# Swaps in a minibinder against YafQ

The target was the bacterial mRNA interferase toxin YafQ.

Target sequence: MRQPRYSSQFKRDVKSAQKRGKDMNKLKVLMRLLIDNRPLPANYQDHLLRGEWKAFRDAHIEPDWLLIYKVVGDVVRFERTGRHSDLFDE

Starting binder sequence: MTKEEREKRKRVLIDAIELIVFAKSDEEEKKILKEFEDLIYEKAGDKADKFMKSLKSILNLPDGEEFEELMNFFYEEFPKLKKIAKKFNQ

Backbone model:
Amino acid sequence: MRQPRYSSQFKRDVKSAQKRGKDMNKLKVLMRLLIDNRPLPANYQDHLLRGEWKAFRDAHIEPDWLLIYKVVGDVVRFERTGRHSDLFDE
Amino acid sequence: MTKEEREKRKRVLIDAIELIVFAKSDEEEKKILKEFEDLIYEKAGDKADKFMKSLKSILNLPDGEEFEELMNFFYEEFPKLKKIAKKFNQ
């Protein structure tokens, strides 16, 4: 089981997602898989990011609801969550 | 302690931290932290300041300490922690 860490921006992102009416249980399920060091089902489309997010990973809770996270040793850091446009300013 | 027992105790700490992380607003987050502070200062004796510091560091990527001591503390105080969790049922 990995040690979780949570960025300050992640907490704010969670509050924003809650205001949009998103189902927090979906996010919690994905986070628990990552904390438990369990394989992610293929439908999450988990993949490495590039550029300024180099070494971070992106997993899809829903088609336009992403979790950005990083694993270093036995630590998993939850960095951001939200819509693609909000996270990547595209 | 068995691997299964350690994972059980770690889950209790993670669930407690999730109350803070998934707080719906800054105001609710402050109320949850106050409940944890009251519990820690009631039961942790000399370790209270250290446990508060450790709890806050787990929420951010600082030089957090003594994850295991905090884990064992919340496991020992599980009945009170459960009451706090019910108060902020999400």

All structures and outcomes below were predicted by a model, and none was verified by measurement.

## Round 1: Lys10 to Met, Lys30 to Glu

With the starting sequence as the baseline, Lys10 to Met plus Lys30 to Glu raised predicted affinity. In helix 1, Met10 lay against target Met1, as lysine had, while position 30 in helix 2 had no stable target contact either way. Elsewhere, binder Ile58 gained a backbone hydrogen bond with target Tyr6, and binder Asn60 and Phe67 settled against target Ser7 and Gln3. Methionine may have suited its nonpolar neighbour better, but neither swap was tested alone. Both entered the parent sequence.

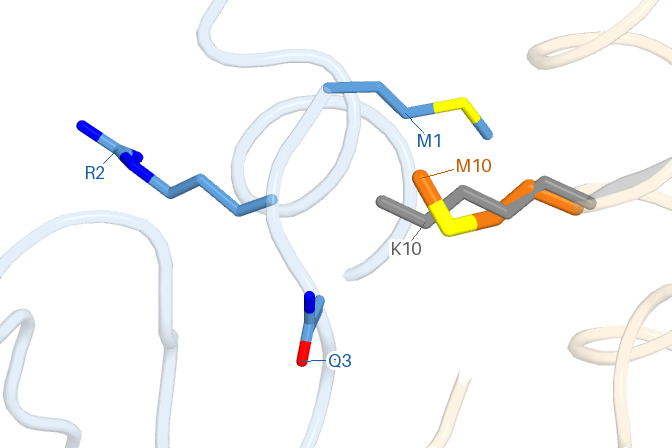
Lys10 to Met near target Met1, Arg2 and Gln3, with the old side chain gray, the new one orange and target residues blue. Throughout, dashed lines are the polar contacts of just the one model drawn; the description keeps to bonds found in a majority of the models.

## Round 2: Glu7 to Lys, Glu18 to Lys

The takeaway for Glu7 to Lys with Glu18 to Lys: predicted binding deteriorated sharply. In helix 1, Glu7 had rested against target Met1, and Glu18 had formed a salt bridge with target Arg32. The variant could not be placed reliably and was dropped. Reversing the charge beside Arg32 plausibly turned attraction into repulsion, though Lys7 may have contributed.

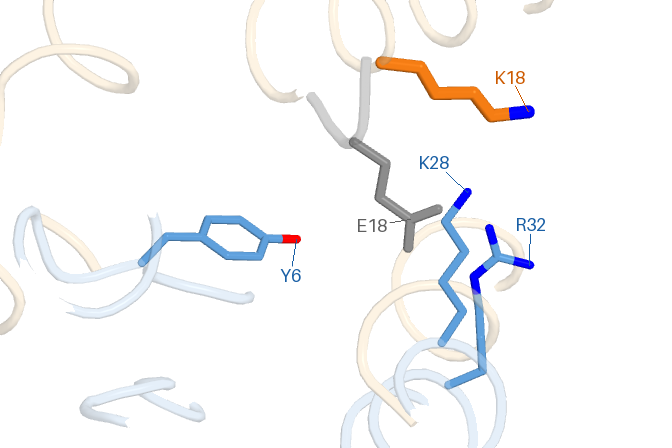
Glu18 to Lys, overlaid on the parent pose, with target Tyr6, Lys28 and Arg32.

## Round 3: Glu7 to Thr, Glu29 to Leu

With Glu7 to Thr and Glu29 to Leu, the design ranked far below the parent sequence in predicted binding. Thr7 still met target Met1. In helix 2, however, Leu29 gave up glutamate's salt bridges to target Lys11 and Lys15, and binder Ala23 lost its backbone hydrogen bond to target Gln18. Leaving those lysines without this acidic partner was the likelier cost. Neither swap was kept.

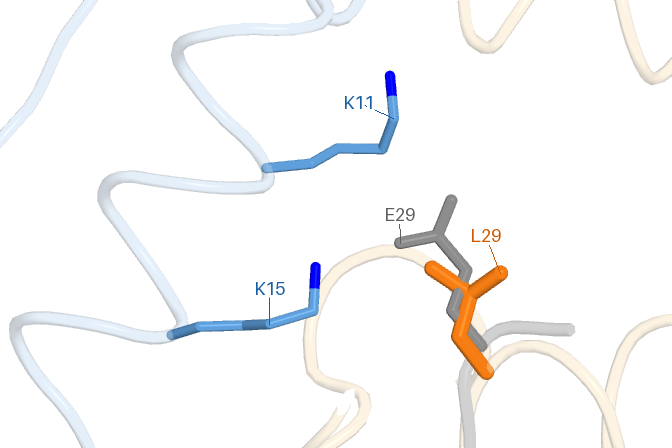
Glu29 to Leu beside target Lys11 and Lys15.

## Round 4: Leu61 to Ala

Relative to the parent sequence, Leu61 to Ala kept modelled affinity at baseline. This loop leucine had only grazed target Lys11, whereas alanine bonded backbone to backbone with target Tyr6. Binder Asn60 traded contacts with target Ser7 and Arg77 for hydrogen bonds to Tyr6, Ser8 and Lys11, and binder Arg11 lost its salt bridge to target Asp36. Gains and losses apparently cancelled, and the swap was set aside.

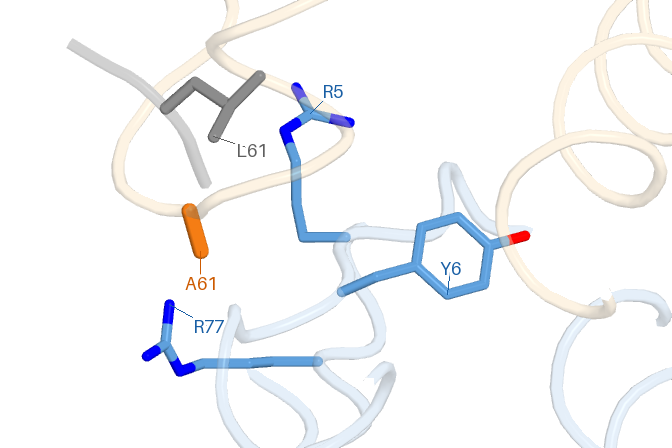
Leu61 to Ala near target Arg5, Tyr6 and Arg77, with the old binder overlaid on the new pose.

## Round 5: Lys24 to Arg

The takeaway for Lys24 to Arg: computed binding held steady. Both residues, long and positively charged, merely brushed target Lys15 and Gln18 from the loop after helix 1. The parent sequence stayed.

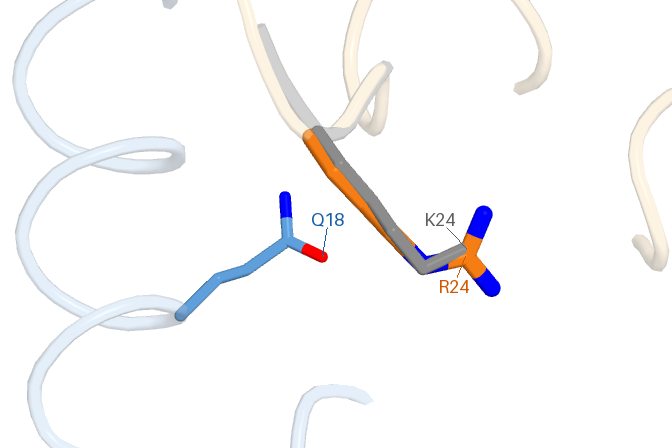
Lys24 to Arg beside target Gln18.

## Round 6: Phe67 to Ala

With Phe67 to Ala, the binder was expected to rank alongside the parent sequence. Removing the ring from helix 4 ended its packing against target Gln3 and Pro4, but binder Glu66 gained a salt bridge with target Arg5, perhaps compensating. The swap was not adopted.

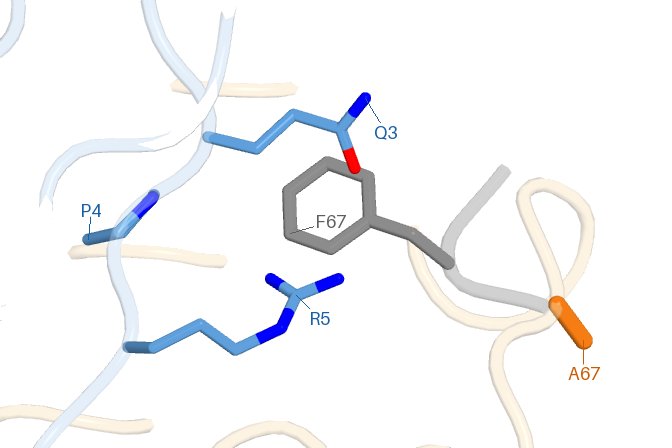
Phe67 to Ala near target Gln3, Pro4 and Arg5.

## Round 7: Ile14 to Met, Glu29 to Val

Against the parent sequence, Ile14 to Met plus Glu29 to Val greatly lowered predicted affinity. In helix 1, Ile14 had touched target Pro4 and Ile35; methionine held only Ile35. Val29 could not pair with target Lys11 and Lys15, and binder Ala23 again lost its bond to target Gln18. The resemblance to round 3 implicated the missing acid without clearing Met14. Both were discarded.

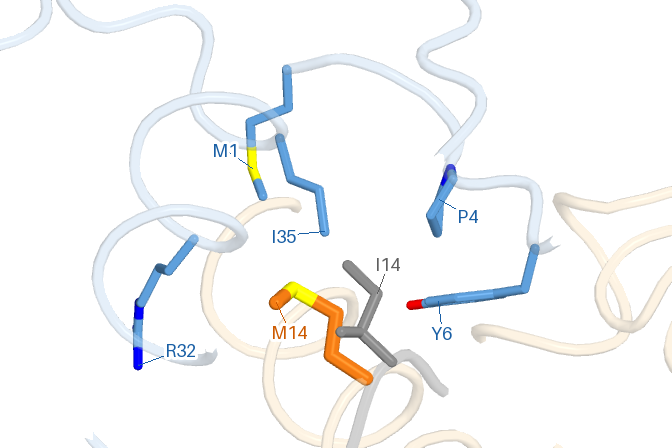
Ile14 to Met among target Met1, Pro4, Tyr6, Arg32 and Ile35.

## Round 8: Val21 to Trp, Ser57 to Asp

For Val21 to Trp with Ser57 to Asp, modelled binding deteriorated severely. In helix 1, Trp21 kept valine's contacts with target Tyr6 and Phe10 and added Lys11. In helix 3, Asp57 lost serine's faint contact with target Arg5, which instead paired with binder Asp63. Binder Phe22, Ile58 and Asn60 lost interactions with target Met31, Tyr6 and Ser7, respectively. The bulky indole may have wedged the surfaces apart, although it was not tested alone. The pair was dropped.

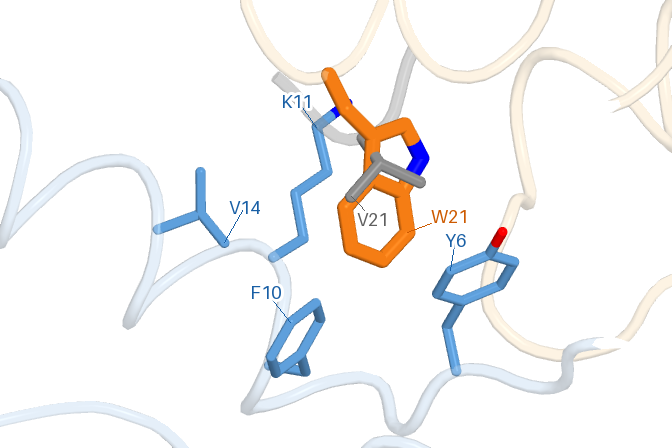
Val21 to Trp against target Tyr6, Phe10, Lys11 and Val14.

## Round 9: Lys24 to Tyr, Ile58 to Ala

With Lys24 to Tyr and Ile58 to Ala, the design fell below the parent sequence in expected binding. Tyr24 replaced lysine's glancing contacts with packing against target Gln18 and Lys19. In helix 3, Ala58 surrendered isoleucine's packing and backbone bond with target Tyr6. Binder Ala23 also released target Gln18, and binder Asn60 released target Ser7 and Arg77. These losses seemed to outweigh the new ring's contacts, and neither swap stayed.

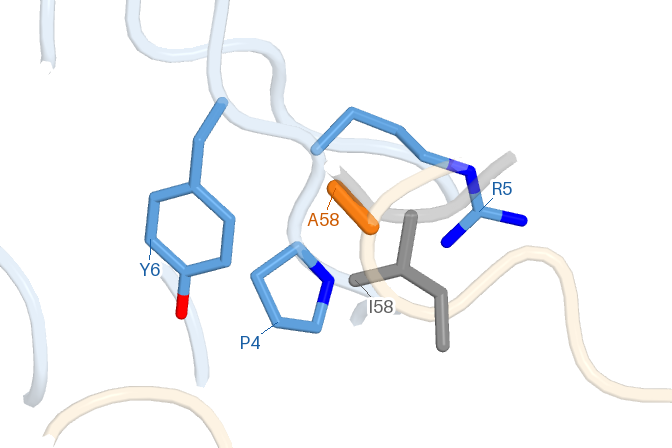
Ile58 to Ala near target Pro4, Arg5 and Tyr6.

## Round 10: Phe67 to Leu

With the parent sequence as the baseline, Phe67 to Leu raised computed affinity. Leucine only skimmed target Gln3, where phenylalanine had covered Gln3 and Pro4. However, binder Leu59 now lay against target Tyr6 and Ser7, and the backbone of binder Leu61 bonded to target Arg5, while binder Asn60 left target Ser7 and Arg77. Since alanine had brought no gain, a medium side chain perhaps let this segment resettle while still supporting it. Leu67 joined the parent sequence.

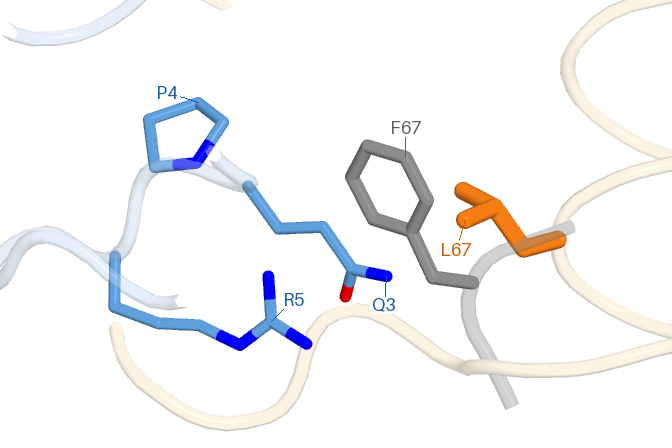
Phe67 to Leu near target Gln3, Pro4 and Arg5.

## Round 11: Ile14 to Val, Gln90 to Asp

The takeaway for Ile14 to Val with Gln90 to Asp: predicted binding deteriorated. The shorter Val14 reached target Pro4 but no longer Ile35, and the binder's last residue lost its slight contact with target Lys28. Reduced hydrophobic packing seemed the likelier cause, though the swaps were not separated. Both were rejected.

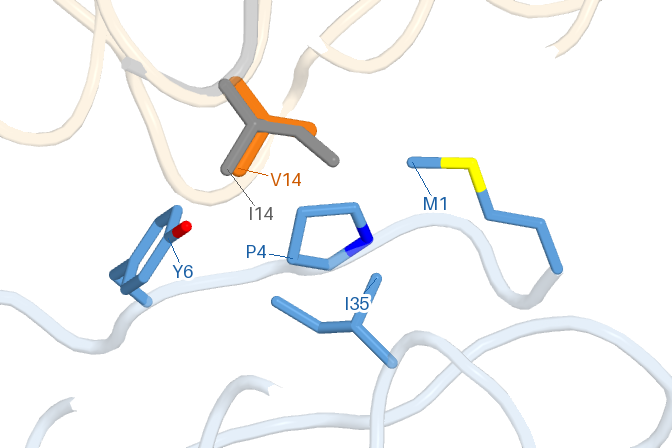
Ile14 to Val among target Met1, Pro4, Tyr6 and Ile35.

## Round 12: Leu61 to Ile

With Leu61 to Ile, the binder was predicted to rank below the parent sequence. Leucine's packing and backbone bond with target Arg5 disappeared, as did binder Leu59's contacts with target Tyr6 and Ser7. Isoleucine branches next to the backbone, unlike leucine or alanine, and may have strained the loop. It was not kept.

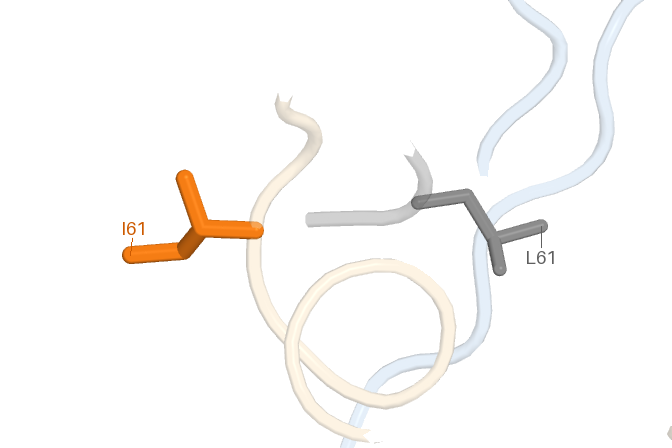
Leu61 to Ile, with the old binder overlaid on the new pose and no target residue near enough to draw.

## Round 13: Pro62 to Lys, Leu67 to Phe

Compared with the parent sequence, Pro62 to Lys plus Leu67 to Phe lowered modelled affinity. In the loop, Lys62 lost proline's light contact with target Arg5, while Phe67 regained target Gln3 and Pro4. The contacts that binder Leu59 and Leu61 had gained in round 10 vanished, although Leu59 bonded to target Lys11 and binder Asn60 returned to target Ser7. Restoring the ring probably undid the earlier benefit, with Lys62's share unresolved. The parent sequence stood.

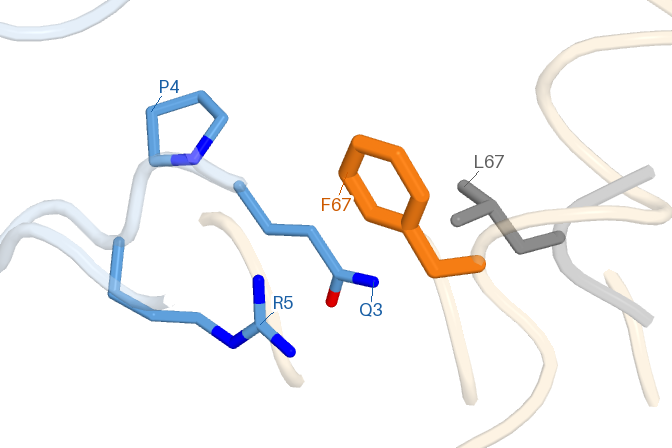
Leu67 to Phe near target Gln3, Pro4 and Arg5.

## Round 14: Leu61 to Ala, Pro62 to Lys

The takeaway for Leu61 to Ala with Pro62 to Lys: computed binding improved. Where leucine had engaged target Arg5, Ala61 nestled against target Ser7 and made backbone hydrogen bonds to Tyr6 and Arg77. Lys62, like proline, only grazed target Arg5. The backbones of binder Leu59 and Asn60 bonded to target Lys11 and Tyr6, respectively, as Leu59 gave up its packing. Target Lys11 also met binder Val21 but lost its salt bridge to binder Glu29.

A smaller side chain and the removal of a rigid proline may have let the backbone fit more closely. Each swap had appeared without benefit alongside Phe67, so neither earned sole credit. Both were carried forward.

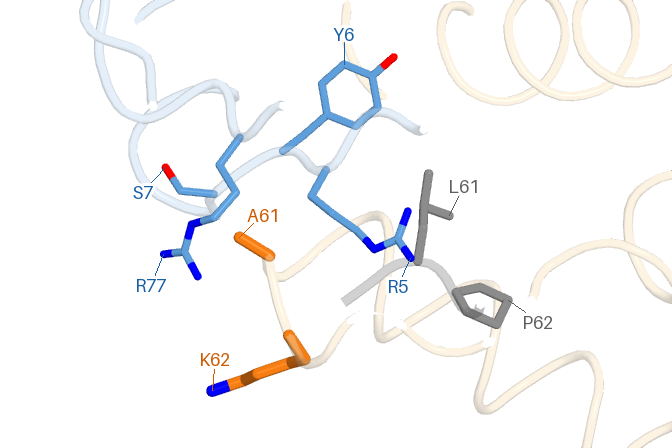
Leu61 to Ala and Pro62 to Lys near target Arg5, Tyr6, Ser7 and Arg77, with the old binder overlaid on the new pose.

## Round 15: Ser57 to Ala, Glu65 to Asn

With Ser57 to Ala and Glu65 to Asn, the design sat alongside the parent sequence in predicted binding. Position 57 still brushed target Arg5. In the loop, Asn65 exchanged a backbone bond to that arginine for faint contacts with it and target Gln3, suggesting the bond mattered little. Neither swap was retained.

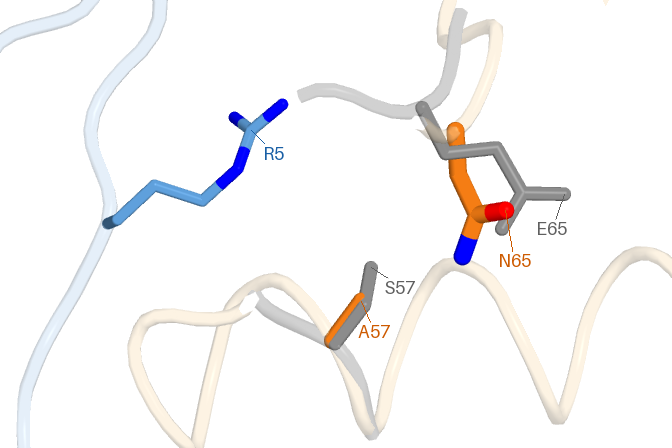
Glu65 to Asn and Ser57 to Ala around target Arg5.

## Round 16: Arg11 to Met, Glu29 to Asn

Against the parent sequence, Arg11 to Met plus Glu29 to Asn steeply lowered expected affinity. In helix 1, Arg11 had paired with target Asp36, despite lying near the like-charged Arg32. Glu29 had leaned on target Lys11 and paired with Lys15. No dependable binding arrangement emerged, so blaming the lost charges remained an inference. The variant was discarded.

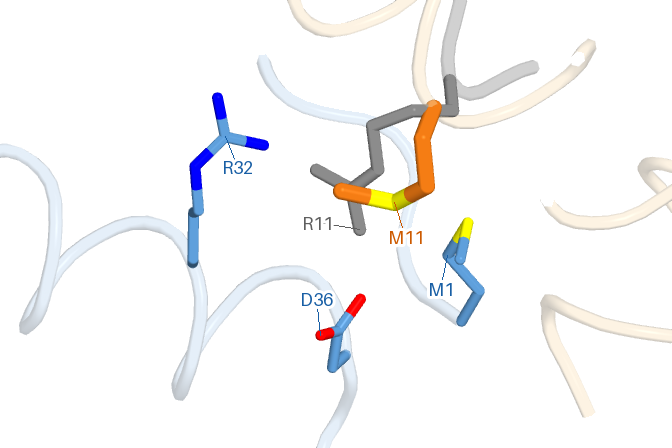
Arg11 to Met near target Met1, Arg32 and Asp36.

## Round 17: Phe88 to Tyr

For Phe88 to Tyr, predicted binding held steady. Neither ring made lasting contact with the target from helix 4, so the added hydroxyl presumably had no partner there. The parent sequence was unchanged.

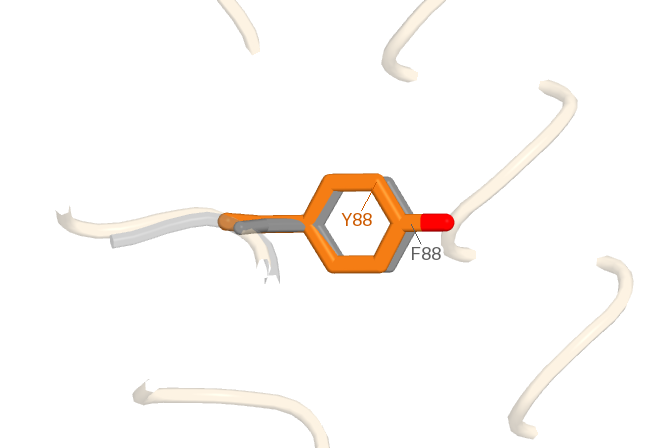
Phe88 to Tyr, with no target residue near enough to draw.

## Round 18: Lys24 to Ile

With Lys24 to Ile, the binder was predicted to rank far below the parent sequence. Lysine had only skimmed target Lys15 and Gln18, yet the variant could not be positioned with confidence and was dropped. The contacts did not explain so large a loss; the loop may have accommodated flexible lysine or arginine better than branched isoleucine.

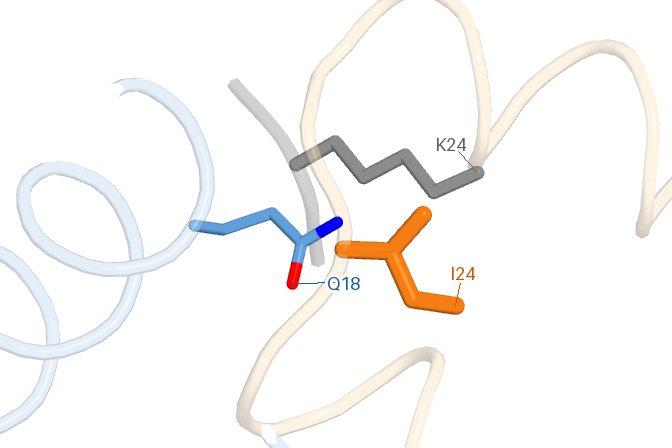
Lys24 to Ile beside target Gln18.

## The resulting design

The best design came from round 14 and far exceeded the start in predicted binding. It carried Lys10 to Met, Lys30 to Glu, Leu61 to Ala, Pro62 to Lys and Phe67 to Leu.

Final sequence: MTKEEREKRMRVLIDAIELIVFAKSDEEEEKILKEFEDLIYEKAGDKADKFMKSLKSILNAKDGEELEELMNFFYEEFPKLKKIAKKFNQ

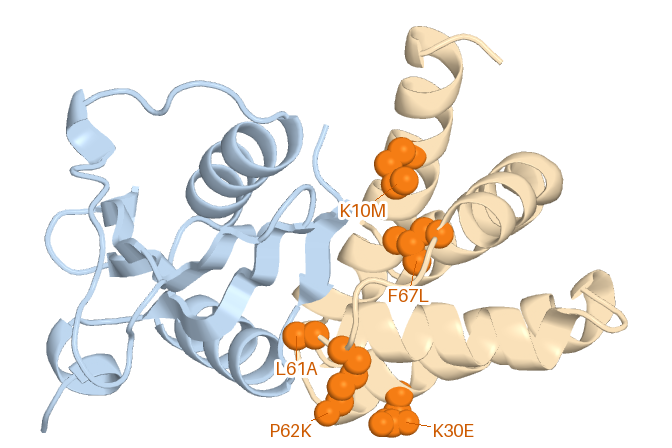
The final complex, with the target pale blue, the binder pale orange and side chains that differ from the start as orange spheres.

## What YafQ wanted from a binder

The predictions favored a closely fitted hydrophobic face on helix 1: Ile14 against target Pro4 and Ile35, Ile17 and Val21 around target Tyr6, and Phe22 in the patch including target Val14, Leu27 and Met31. Complementary charges flanked it, with binder Asp15 and Glu18 facing target Arg32, binder Asp26 and Glu29 facing target Lys15, and binder Arg11 facing target Asp36. Of these binder positions, 15, 17, 22 and 26 were never varied.

The predictions also favored backbone hydrogen bonds from binder residues 58 to 61 around target Tyr6, with a small Ala61 beside Lys62 and a medium aliphatic side chain at 67. They disfavored isoleucine at binder positions 24 and 61. On the evidence of paired swaps, they also argued against removing the acid at 29, reversing the charge at 18, adding bulk at 21, or replacing the isoleucines at 14 and 58.